Q: One arginine on a helix of the target, an Rrf2 family transcriptional regulator from Actinomycetota, meets both acidic and aromatic side chains of an 80-residue minibinder.

The target sequence: MRMSAKAEYAVRAMIQLATVPDGTLVKTDDLAQAQGIPPQFLVDILTNLRTDRLVRSHRGREGGYELARPGKDISIADVLRCIDGPLASVRDIGLGDLPYSGPTAALTDVWRALRASMRSVLEETTLADVATGSLPKHVAQLADDYRKQESQRHGTARTGD

The starting binder: GVTEEDREYSARLLRNAGNIDYDDLYAYFKYFRLFYENGMTERARQLAEVFIRHFEKNHLENKKQLKAFYEDIKALMAAQ

Co-folded model of the target and the binder:
């Protein structure tokens, strides 16, 4: 499944907000500058996040944005779902309603396993986890396994080039 | 505003409500808010009813984001 550019910007914006003390407001322009987000995208992103109760906005000279709840209580999945919709969505309907039969009958359980796998990483990882660099152990292990495979590919690429 | 694509998508959500899980509820909330904010009260009510039933039946109170949506839906529906 593909993450949109808008969703990726939203995750970075939310992590940036998680780096400040509770009650500290961040102005939209400062958030855009800190994360290199085009301002027009950020305005739309913050509107979606506010509608979903992931951020609160405050008007006025001293106004800005803050997380609606502590970063330890907001997952990466919460942010992605706000922008891109349900995890591992297939044709915008419930996975159990997909019309599979015969040789395709097992595909529903493949999609369920994919969604469960995405949850095990994205729902278990909070904004606070990323902001502090302290990922859940199983997430850190998966990333370490991936890095080991990259090292093997670099070795293979040196011999195969 | 509300596009024809939005109406068709929400119609699919309502036709296919029997086998959803909690990820799918994000789509129900999105279109509930869209229709509520655009004065399409009956379509908004239908989406809200699916959300509420699934949330309560599956005891989703521990899902903090879905709890926030549930509280919004209840508050907005009570204001009508």
């Amino acid at each position: 499944m593909r993450m949109s550019a808008k969703a990726e910007y939203a995750v970075r914006a939310m992590i940036q907000l998680a780096t400040v003390p509770d009650g500290t407001l961040v102005k939209t322009d400062d958030l855009a500058q800190a994360q290199g987000i085009p301002p027009q995208f950020l305005v739309d992103i913050l509107t979606n996040l506010r509608t979903d109760r992931l951020v609160r906005s405050h008007r006025g000279r001293e106004g800005g944005y803050e997380l609606a709840r502590p970063g330890k209580d907001i997952s990466i999945a919460d942010v992605l779902r706000c922008i891109d919709g349900p995890l591992a969505s297939v044709r915008d309907i419930g996975l159990g309603d997909l019309p599979y039969s015969g040789p395709t009958a097992a595909l529903t359980d493949v999609w369920r396993a994919l969604r469960a796998s995405m949850r095990s990483v994205l729902e278990e990882t909070t904004l606070a986890d990323v902001a502090t660099g302290s990922l859940p152990k199983h997430v850190a292990q998966l990333a370490d396994d991936y890095r080991k495979q990259e090292s093997q590919r670099h070795g293979t690429a040196r011999t195969g080039d | 505003g509300v596009t024809e694509e939005d109406r068709e998508y929400s119609a699919r959500l309502l036709r296919n409500a029997g086998n959803i899980d909690y990820d799918d509820l994000y789509a129900y909330f999105k279109y509930f808010r869209l229709f509520y904010e655009n004065g399409m009260t009956e379509r908004a009510r239908q989406l809200a009813e699916v959300f509420i039933r699934h949330f309560e039946k599956n005891h989703l109170e521990n899902k903090k984001q879905l709890k926030a949506f549930y509280e919004d839906i209840k508050a907005l529906m009570a204001a009508q």

What surrounds that arginine?

A: It is the target's Arg119, which forms a basic patch with Arg81 and Arg115, facing the start of binder helix 2. Binder helix 4 lies against a mixed surface around the target's Asp52. Every structure and binding effect described here is predicted by computation, not measured. Each mutant is built on, and compared with, the best binder so far, called the reference.

Q: What comes of changing tyrosine 9 to tryptophan and tyrosine 22 to histidine?

A: Computed binding goes down sharply. In helix 1, Trp9 still rests on the target's Asp92. In helix 2, His22 keeps the hydrogen bonds to the target's Arg119 and Glu123 but stops packing against Glu123. The smaller ring may fit less well, though either change could be responsible.

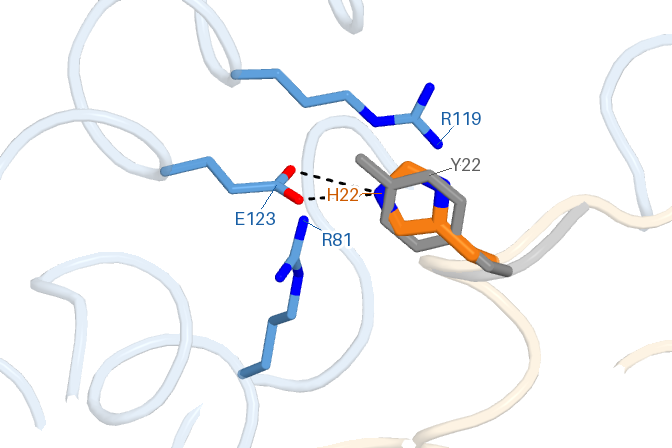
Tyrosine 22 to histidine beside target Arg119 and Glu123, with the old side chain gray, the new one orange and target residues blue. These views use one predicted model apiece and draw its polar contacts as dashes; the text counts only contacts that most of the models share.

Q: And aspartate 23 to glutamate, with aspartate 72 to serine?

A: Computed binding goes up, and this mutant becomes the reference. Binder Glu23 keeps the salt bridges to the target's Arg81 and Arg119 and the hydrogen bond to Leu87's backbone, and now lies against Arg119. In helix 4, Ser72 replaces a salt bridge to the target's Arg53 with a hydrogen bond. The longer acid may suit the basic patch, but its effect is not isolated.

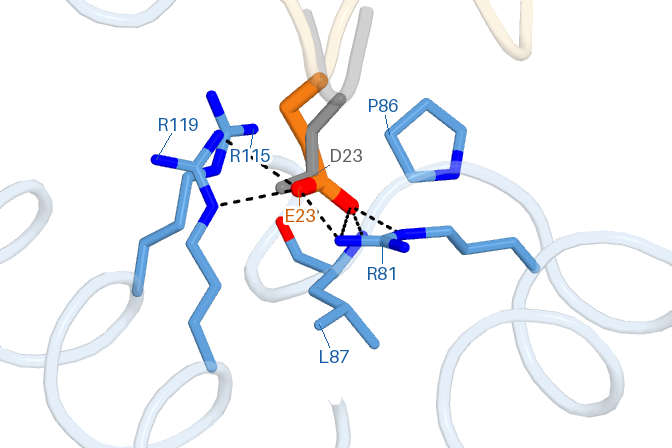
Aspartate 23 to glutamate among target Arg81, Leu87, Arg115 and Arg119.

Q: What about asparagine 16 to lysine, aspartate 21 to tryptophan, lysine 64 to aspartate and glutamine 65 to isoleucine?

A: Computed binding goes far down, and no reliable pose emerges. In the reference, the binder's loop residue Asp21 pairs with target Arg115 and Arg119, its Lys64 pairs with target Asp73, and its Gln65 hydrogen-bonds to target Asp52 and Arg69. Removing so much polar complementarity is a plausible cause.

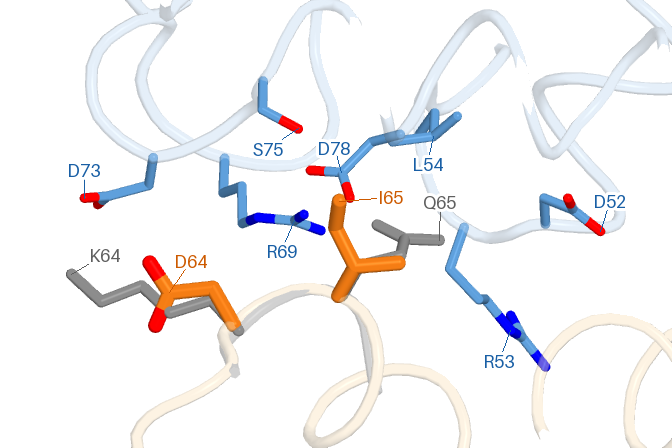
Glutamine 65 to isoleucine and lysine 64 to aspartate, overlaid on the reference pose near target Asp52, Arg69 and Asp73.

Q: How does tyrosine 22 to histidine fare alongside lysine 63 to histidine?

A: It sends computed binding down. Binder His22 touches the target's Arg119 without tyrosine's hydrogen bonds, and His63, in a binder loop, only grazes the target's Glu123 where lysine made a salt bridge. Both changes probably loosen the hold on that glutamate.

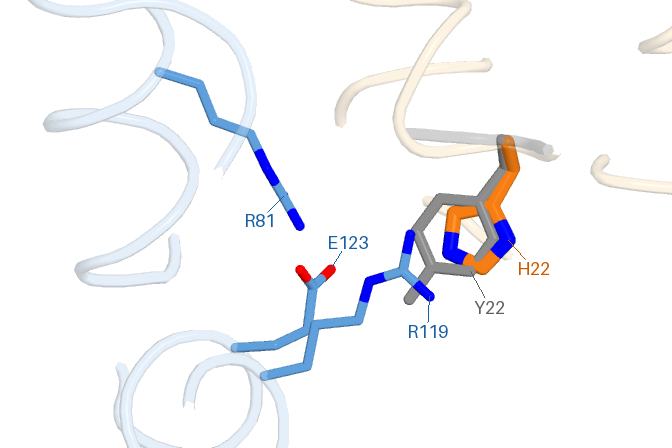
Tyrosine 22 to histidine, with target Arg81, Arg119 and Glu123.

Q: Suppose helix 2 changes alanine 27 to glycine, phenylalanine 29 to tryptophan and arginine 33 to valine?

A: Computed binding goes up, so all three carry forward. Where phenylalanine hardly reached the target, Trp29 hydrogen-bonds to target Asp52 and covers both it and Arg53. Binder Val33 keeps contact with target Thr51, and Gly27 stays marginal. The larger ring with its NH donor is the likeliest contributor, though the changes are not separated.

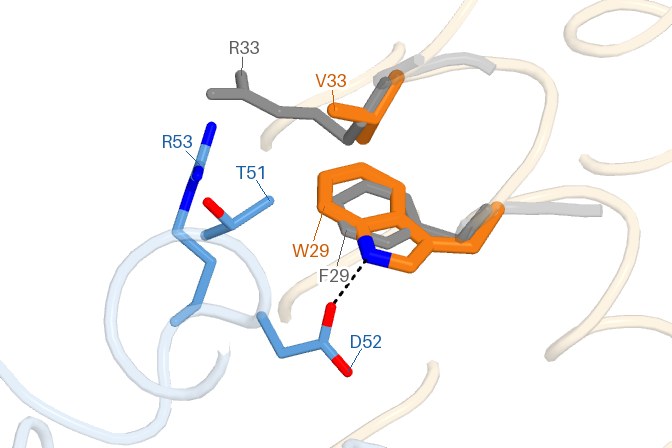
Phenylalanine 29 to tryptophan and arginine 33 to valine beside target Thr51, Asp52 and Arg53.

Q: What follows from aspartate 21 to lysine, tryptophan 29 to lysine and lysine 63 to histidine?

A: Computed binding goes down steeply, and the binder cannot be placed with confidence. Lys21 would bring positive charge to the target's Arg115 and Arg119, suggesting repulsion. The binder also gives up its Trp29 ring and the lysine that paired with target Glu123.

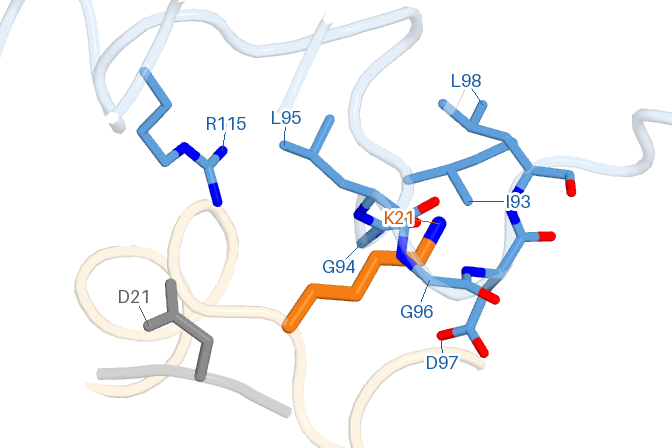
Aspartate 21 to lysine, overlaid on the reference pose near target Asp97 and Arg115.

Q: And aspartate 24 to phenylalanine, lysine 64 to glutamate, glutamine 65 to glutamate and phenylalanine 69 to alanine?

A: Again computed binding goes far down, with no dependable pose. The new helix 4 acids would face the target's Asp52, Asp73 and Asp78, which may repel them, and alanine removes the ring that lay on Asp52. Binder Asp24 had little contact to lose.

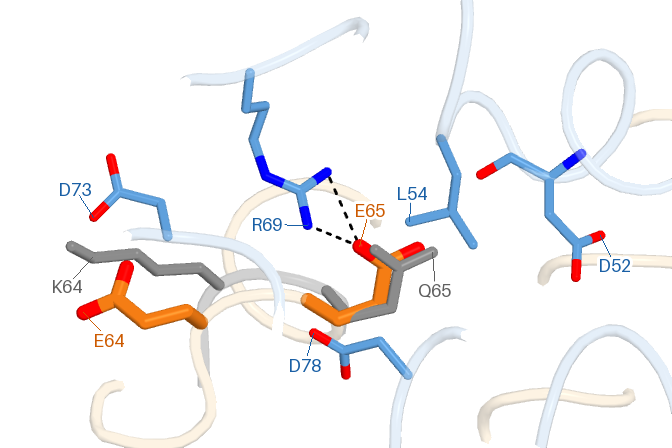
Glutamine 65 to glutamate and lysine 64 to glutamate, with target Asp52, Asp73 and Asp78.

Q: What of arginine 12 to phenylalanine, asparagine 16 to serine, tyrosine 22 to glutamate and lysine 64 to proline?

A: Computed binding goes down by a large margin. Binder Phe12 and Ser16 both engage the target's Asp97, but Glu22 loses tyrosine's hydrogen bonds and only brushes target Arg119. Binder Pro64 gives up the salt bridge to target Asp73 and might disturb helix 4. These losses seem to outweigh the new contacts.

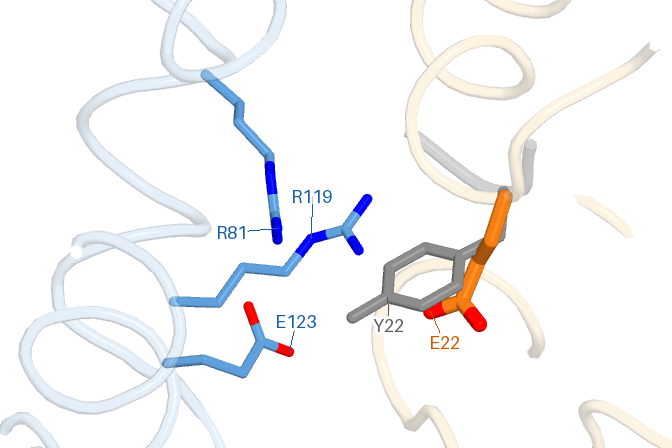
Tyrosine 22 to glutamate near target Arg81, Arg119 and Glu123.

Q: How about tyrosine 9 to phenylalanine, glycine 27 to asparagine, lysine 64 to leucine and phenylalanine 69 to histidine?

A: With these, computed binding goes up, giving a new reference. Binder His69 still lies on the target's Asp52 and adds hydrogen bonds to its side chain and backbone, while binder Gln65 also bonds to that side chain. Asn27 settles against target Pro86, Phe9 stays on target Asp92, and Leu64 touches target Asp73 without a salt bridge. Richer bonding around Asp52 may explain the gain, though no change is tested alone.

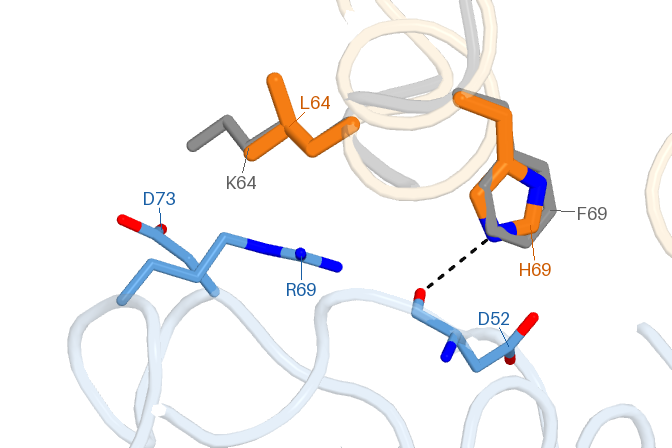
Lysine 64 to leucine and phenylalanine 69 to histidine, with target Asp52, Arg69 and Asp73.

Q: What happens with aspartate 24 to glutamine, tryptophan 29 to lysine and glutamine 65 to histidine?

A: Computed binding goes down heavily. Binder Lys29 gains a salt bridge to the target's Asp52 but loses tryptophan's packing, and binder His69 lets go of Asp52's backbone. His65 keeps glutamine's partners, and Gln24 meets target Gly94. Charge may be a poor substitute for the broad ring.

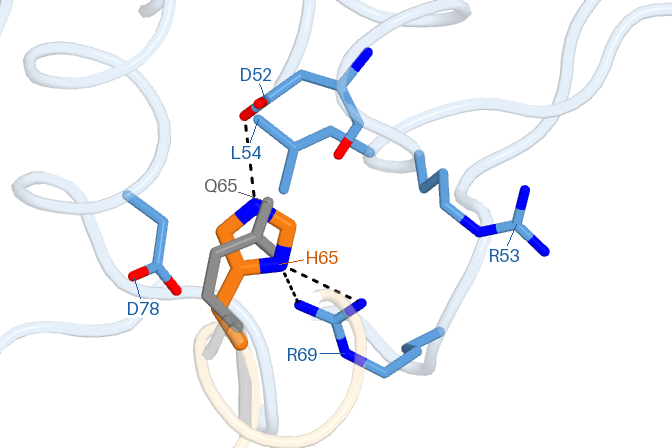
Glutamine 65 to histidine among target Asp52, Leu54, Arg69 and Asp78.

Q: And tyrosine 22 to glutamate, threonine 41 to leucine, asparagine 58 to arginine and serine 72 to alanine?

A: Computed binding goes a long way down, and the pose shifts. Binder Glu22 and Ala72 make no lasting contact, so their predecessors' hydrogen bonds to the target's Arg119, Glu123 and Arg53 disappear, a likely cause. Positions 41 and 58, in binder helix 3, have no steady contact before or after.

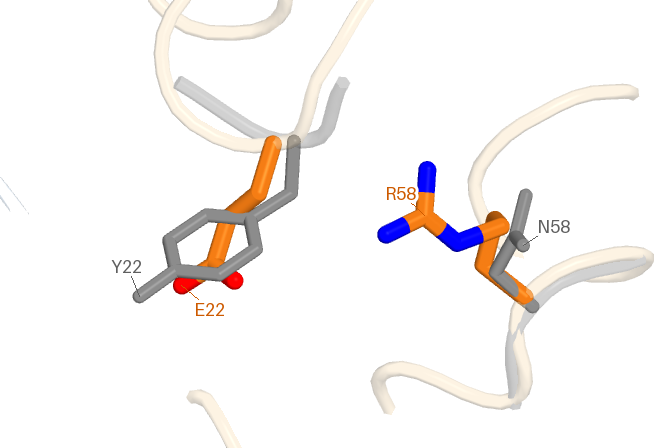
Tyrosine 22 to glutamate and asparagine 58 to arginine, with the old binder overlaid on the new pose and no target residue near enough to draw.

Q: What about arginine 12 to alanine, glutamate 23 to aspartate, leucine 64 to methionine and leucine 76 to asparagine?

A: This takes computed binding down. Binder Asp23 keeps glutamate's salt bridges, but binder Tyr26 loses the hydrogen bond to target Arg81 that appeared alongside Glu23. That fits a preference for the longer acid without proving it. Ala12 and Asn76 lose only faint contacts, while Met64 adds one with target Arg69.

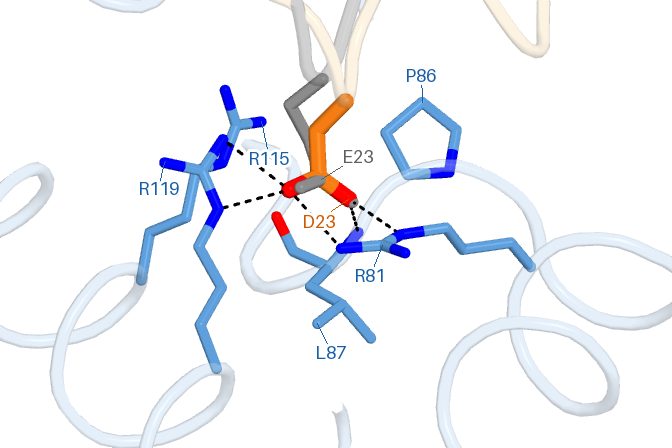
Glutamate 23 to aspartate beside target Arg81, Leu87 and Arg119.

Q: How do glutamate 23 to alanine, alanine 68 to glutamate and serine 72 to asparagine fare?

A: Computed binding goes down greatly, leaving no trustworthy pose. Alanine cannot bridge the target's Arg81 and Arg119, which is probably the main loss, although the helix 4 changes near target Arg53 may contribute.

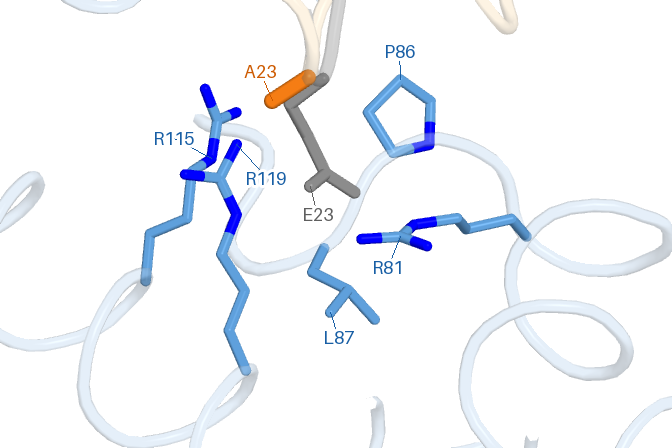
Glutamate 23 to alanine, overlaid on the reference pose by target Arg81, Leu87 and Arg119.

Q: And tyrosine 26 to methionine, lysine 63 to arginine and glutamine 65 to histidine?

A: They drive computed binding far down. Binder Met26 touches the target's Arg81 without tyrosine's hydrogen bond, His65 trades a bond to target Arg69 for one to Asp78, and Arg63 keeps the salt bridge to target Glu123. These modest differences do not fully explain so large a drop.

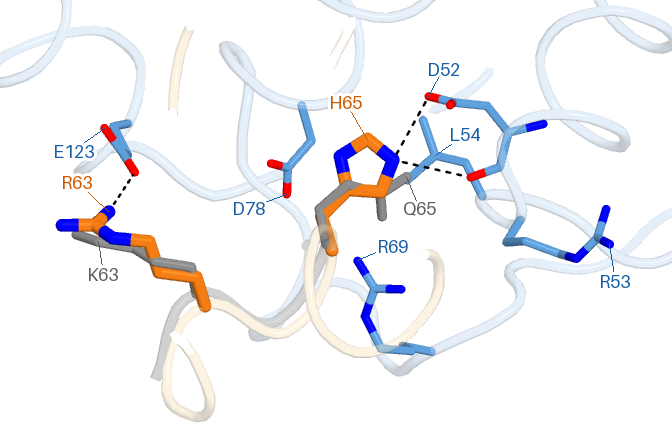
Glutamine 65 to histidine and lysine 63 to arginine, with target Asp52, Arg69, Asp78 and Glu123.

Q: What comes of aspartate 21 to tyrosine, glutamate 23 to arginine and tyrosine 26 to valine?

A: Computed binding goes down sharply, and the binder's placement is uncertain. The acids that paired with the target's Arg81, Arg115 and Arg119 are gone, and the incoming arginine presumably repels that patch. Valine also lacks tyrosine's hydroxyl for bonding to Arg81.

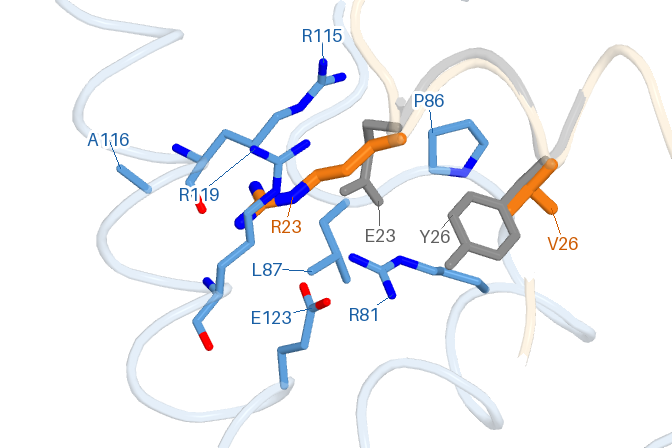
Glutamate 23 to arginine and tyrosine 26 to valine, overlaid on the reference pose near target Arg81, Arg115 and Arg119.

Q: What about tyrosine 22 to lysine, aspartate 24 to asparagine and tyrosine 26 to glutamine?

A: Computed binding goes far down, without a credible pose. The binder loses the rings that lay against, and hydrogen-bonded to, the target's Arg119 and Arg81. It also becomes more positive beside those arginines, which may add to the cost.

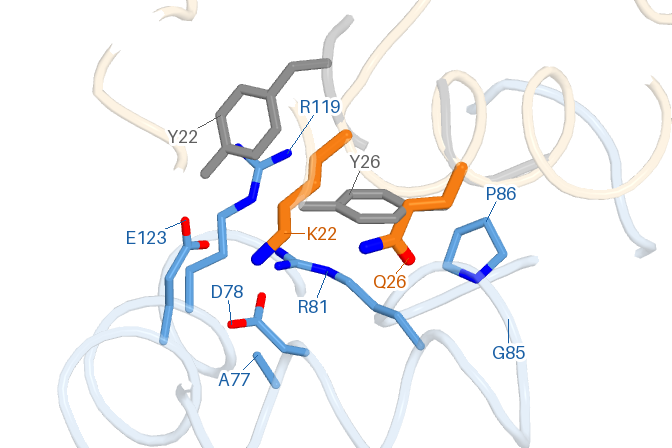
Tyrosine 22 to lysine and tyrosine 26 to glutamine, overlaid on the reference pose by target Arg81, Arg119 and Glu123.

Q: Which design comes out best overall?

A: The reference that introduced His69, whose computed binding is far above the start's, with a confidently predicted interface. It differs from the starting binder by Phe9, Glu23, Asn27, Trp29, Val33, Leu64, His69 and Ser72.

Its sequence: GVTEEDREFSARLLRNAGNIDYEDLYNYWKYFVLFYENGMTERARQLAEVFIRHFEKNHLENKLQLKAHYESIKALMAAQ

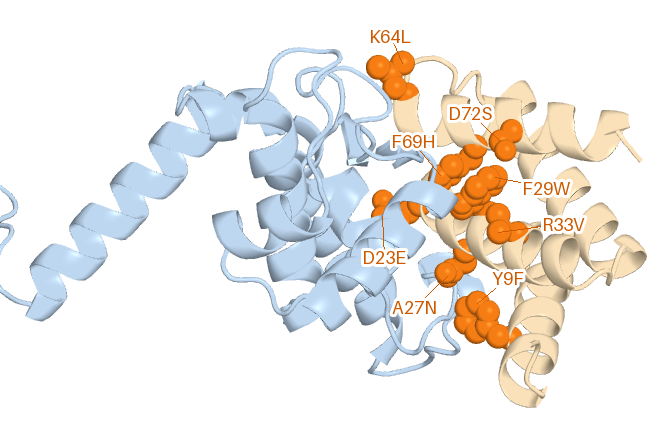
The final complex, target pale blue and binder pale orange, with side chains that differ from the start as orange spheres.

Q: So what does this target want from a binder?

A: At the target's Arg81, Arg115 and Arg119, the predictions favor acids at binder positions 21 and 23, probably glutamate at 23, and tyrosines at 22 and 26 that both pack and hydrogen-bond. Binder Lys63 complements the target's nearby Glu123. Around the target's Asp52, they favor side chains that donate hydrogen bonds while covering surface: the binder's Trp29, Gln65 and His69. Salt bridges at binder positions 64 and 72 appear dispensable.

The predictions disfavor positive charge at binder positions 21 to 23, replacing either of those tyrosines, lysine at 29, histidine at 65, and acids at 64 or 65. Because every mutant combines changes, each of these preferences remains an inference.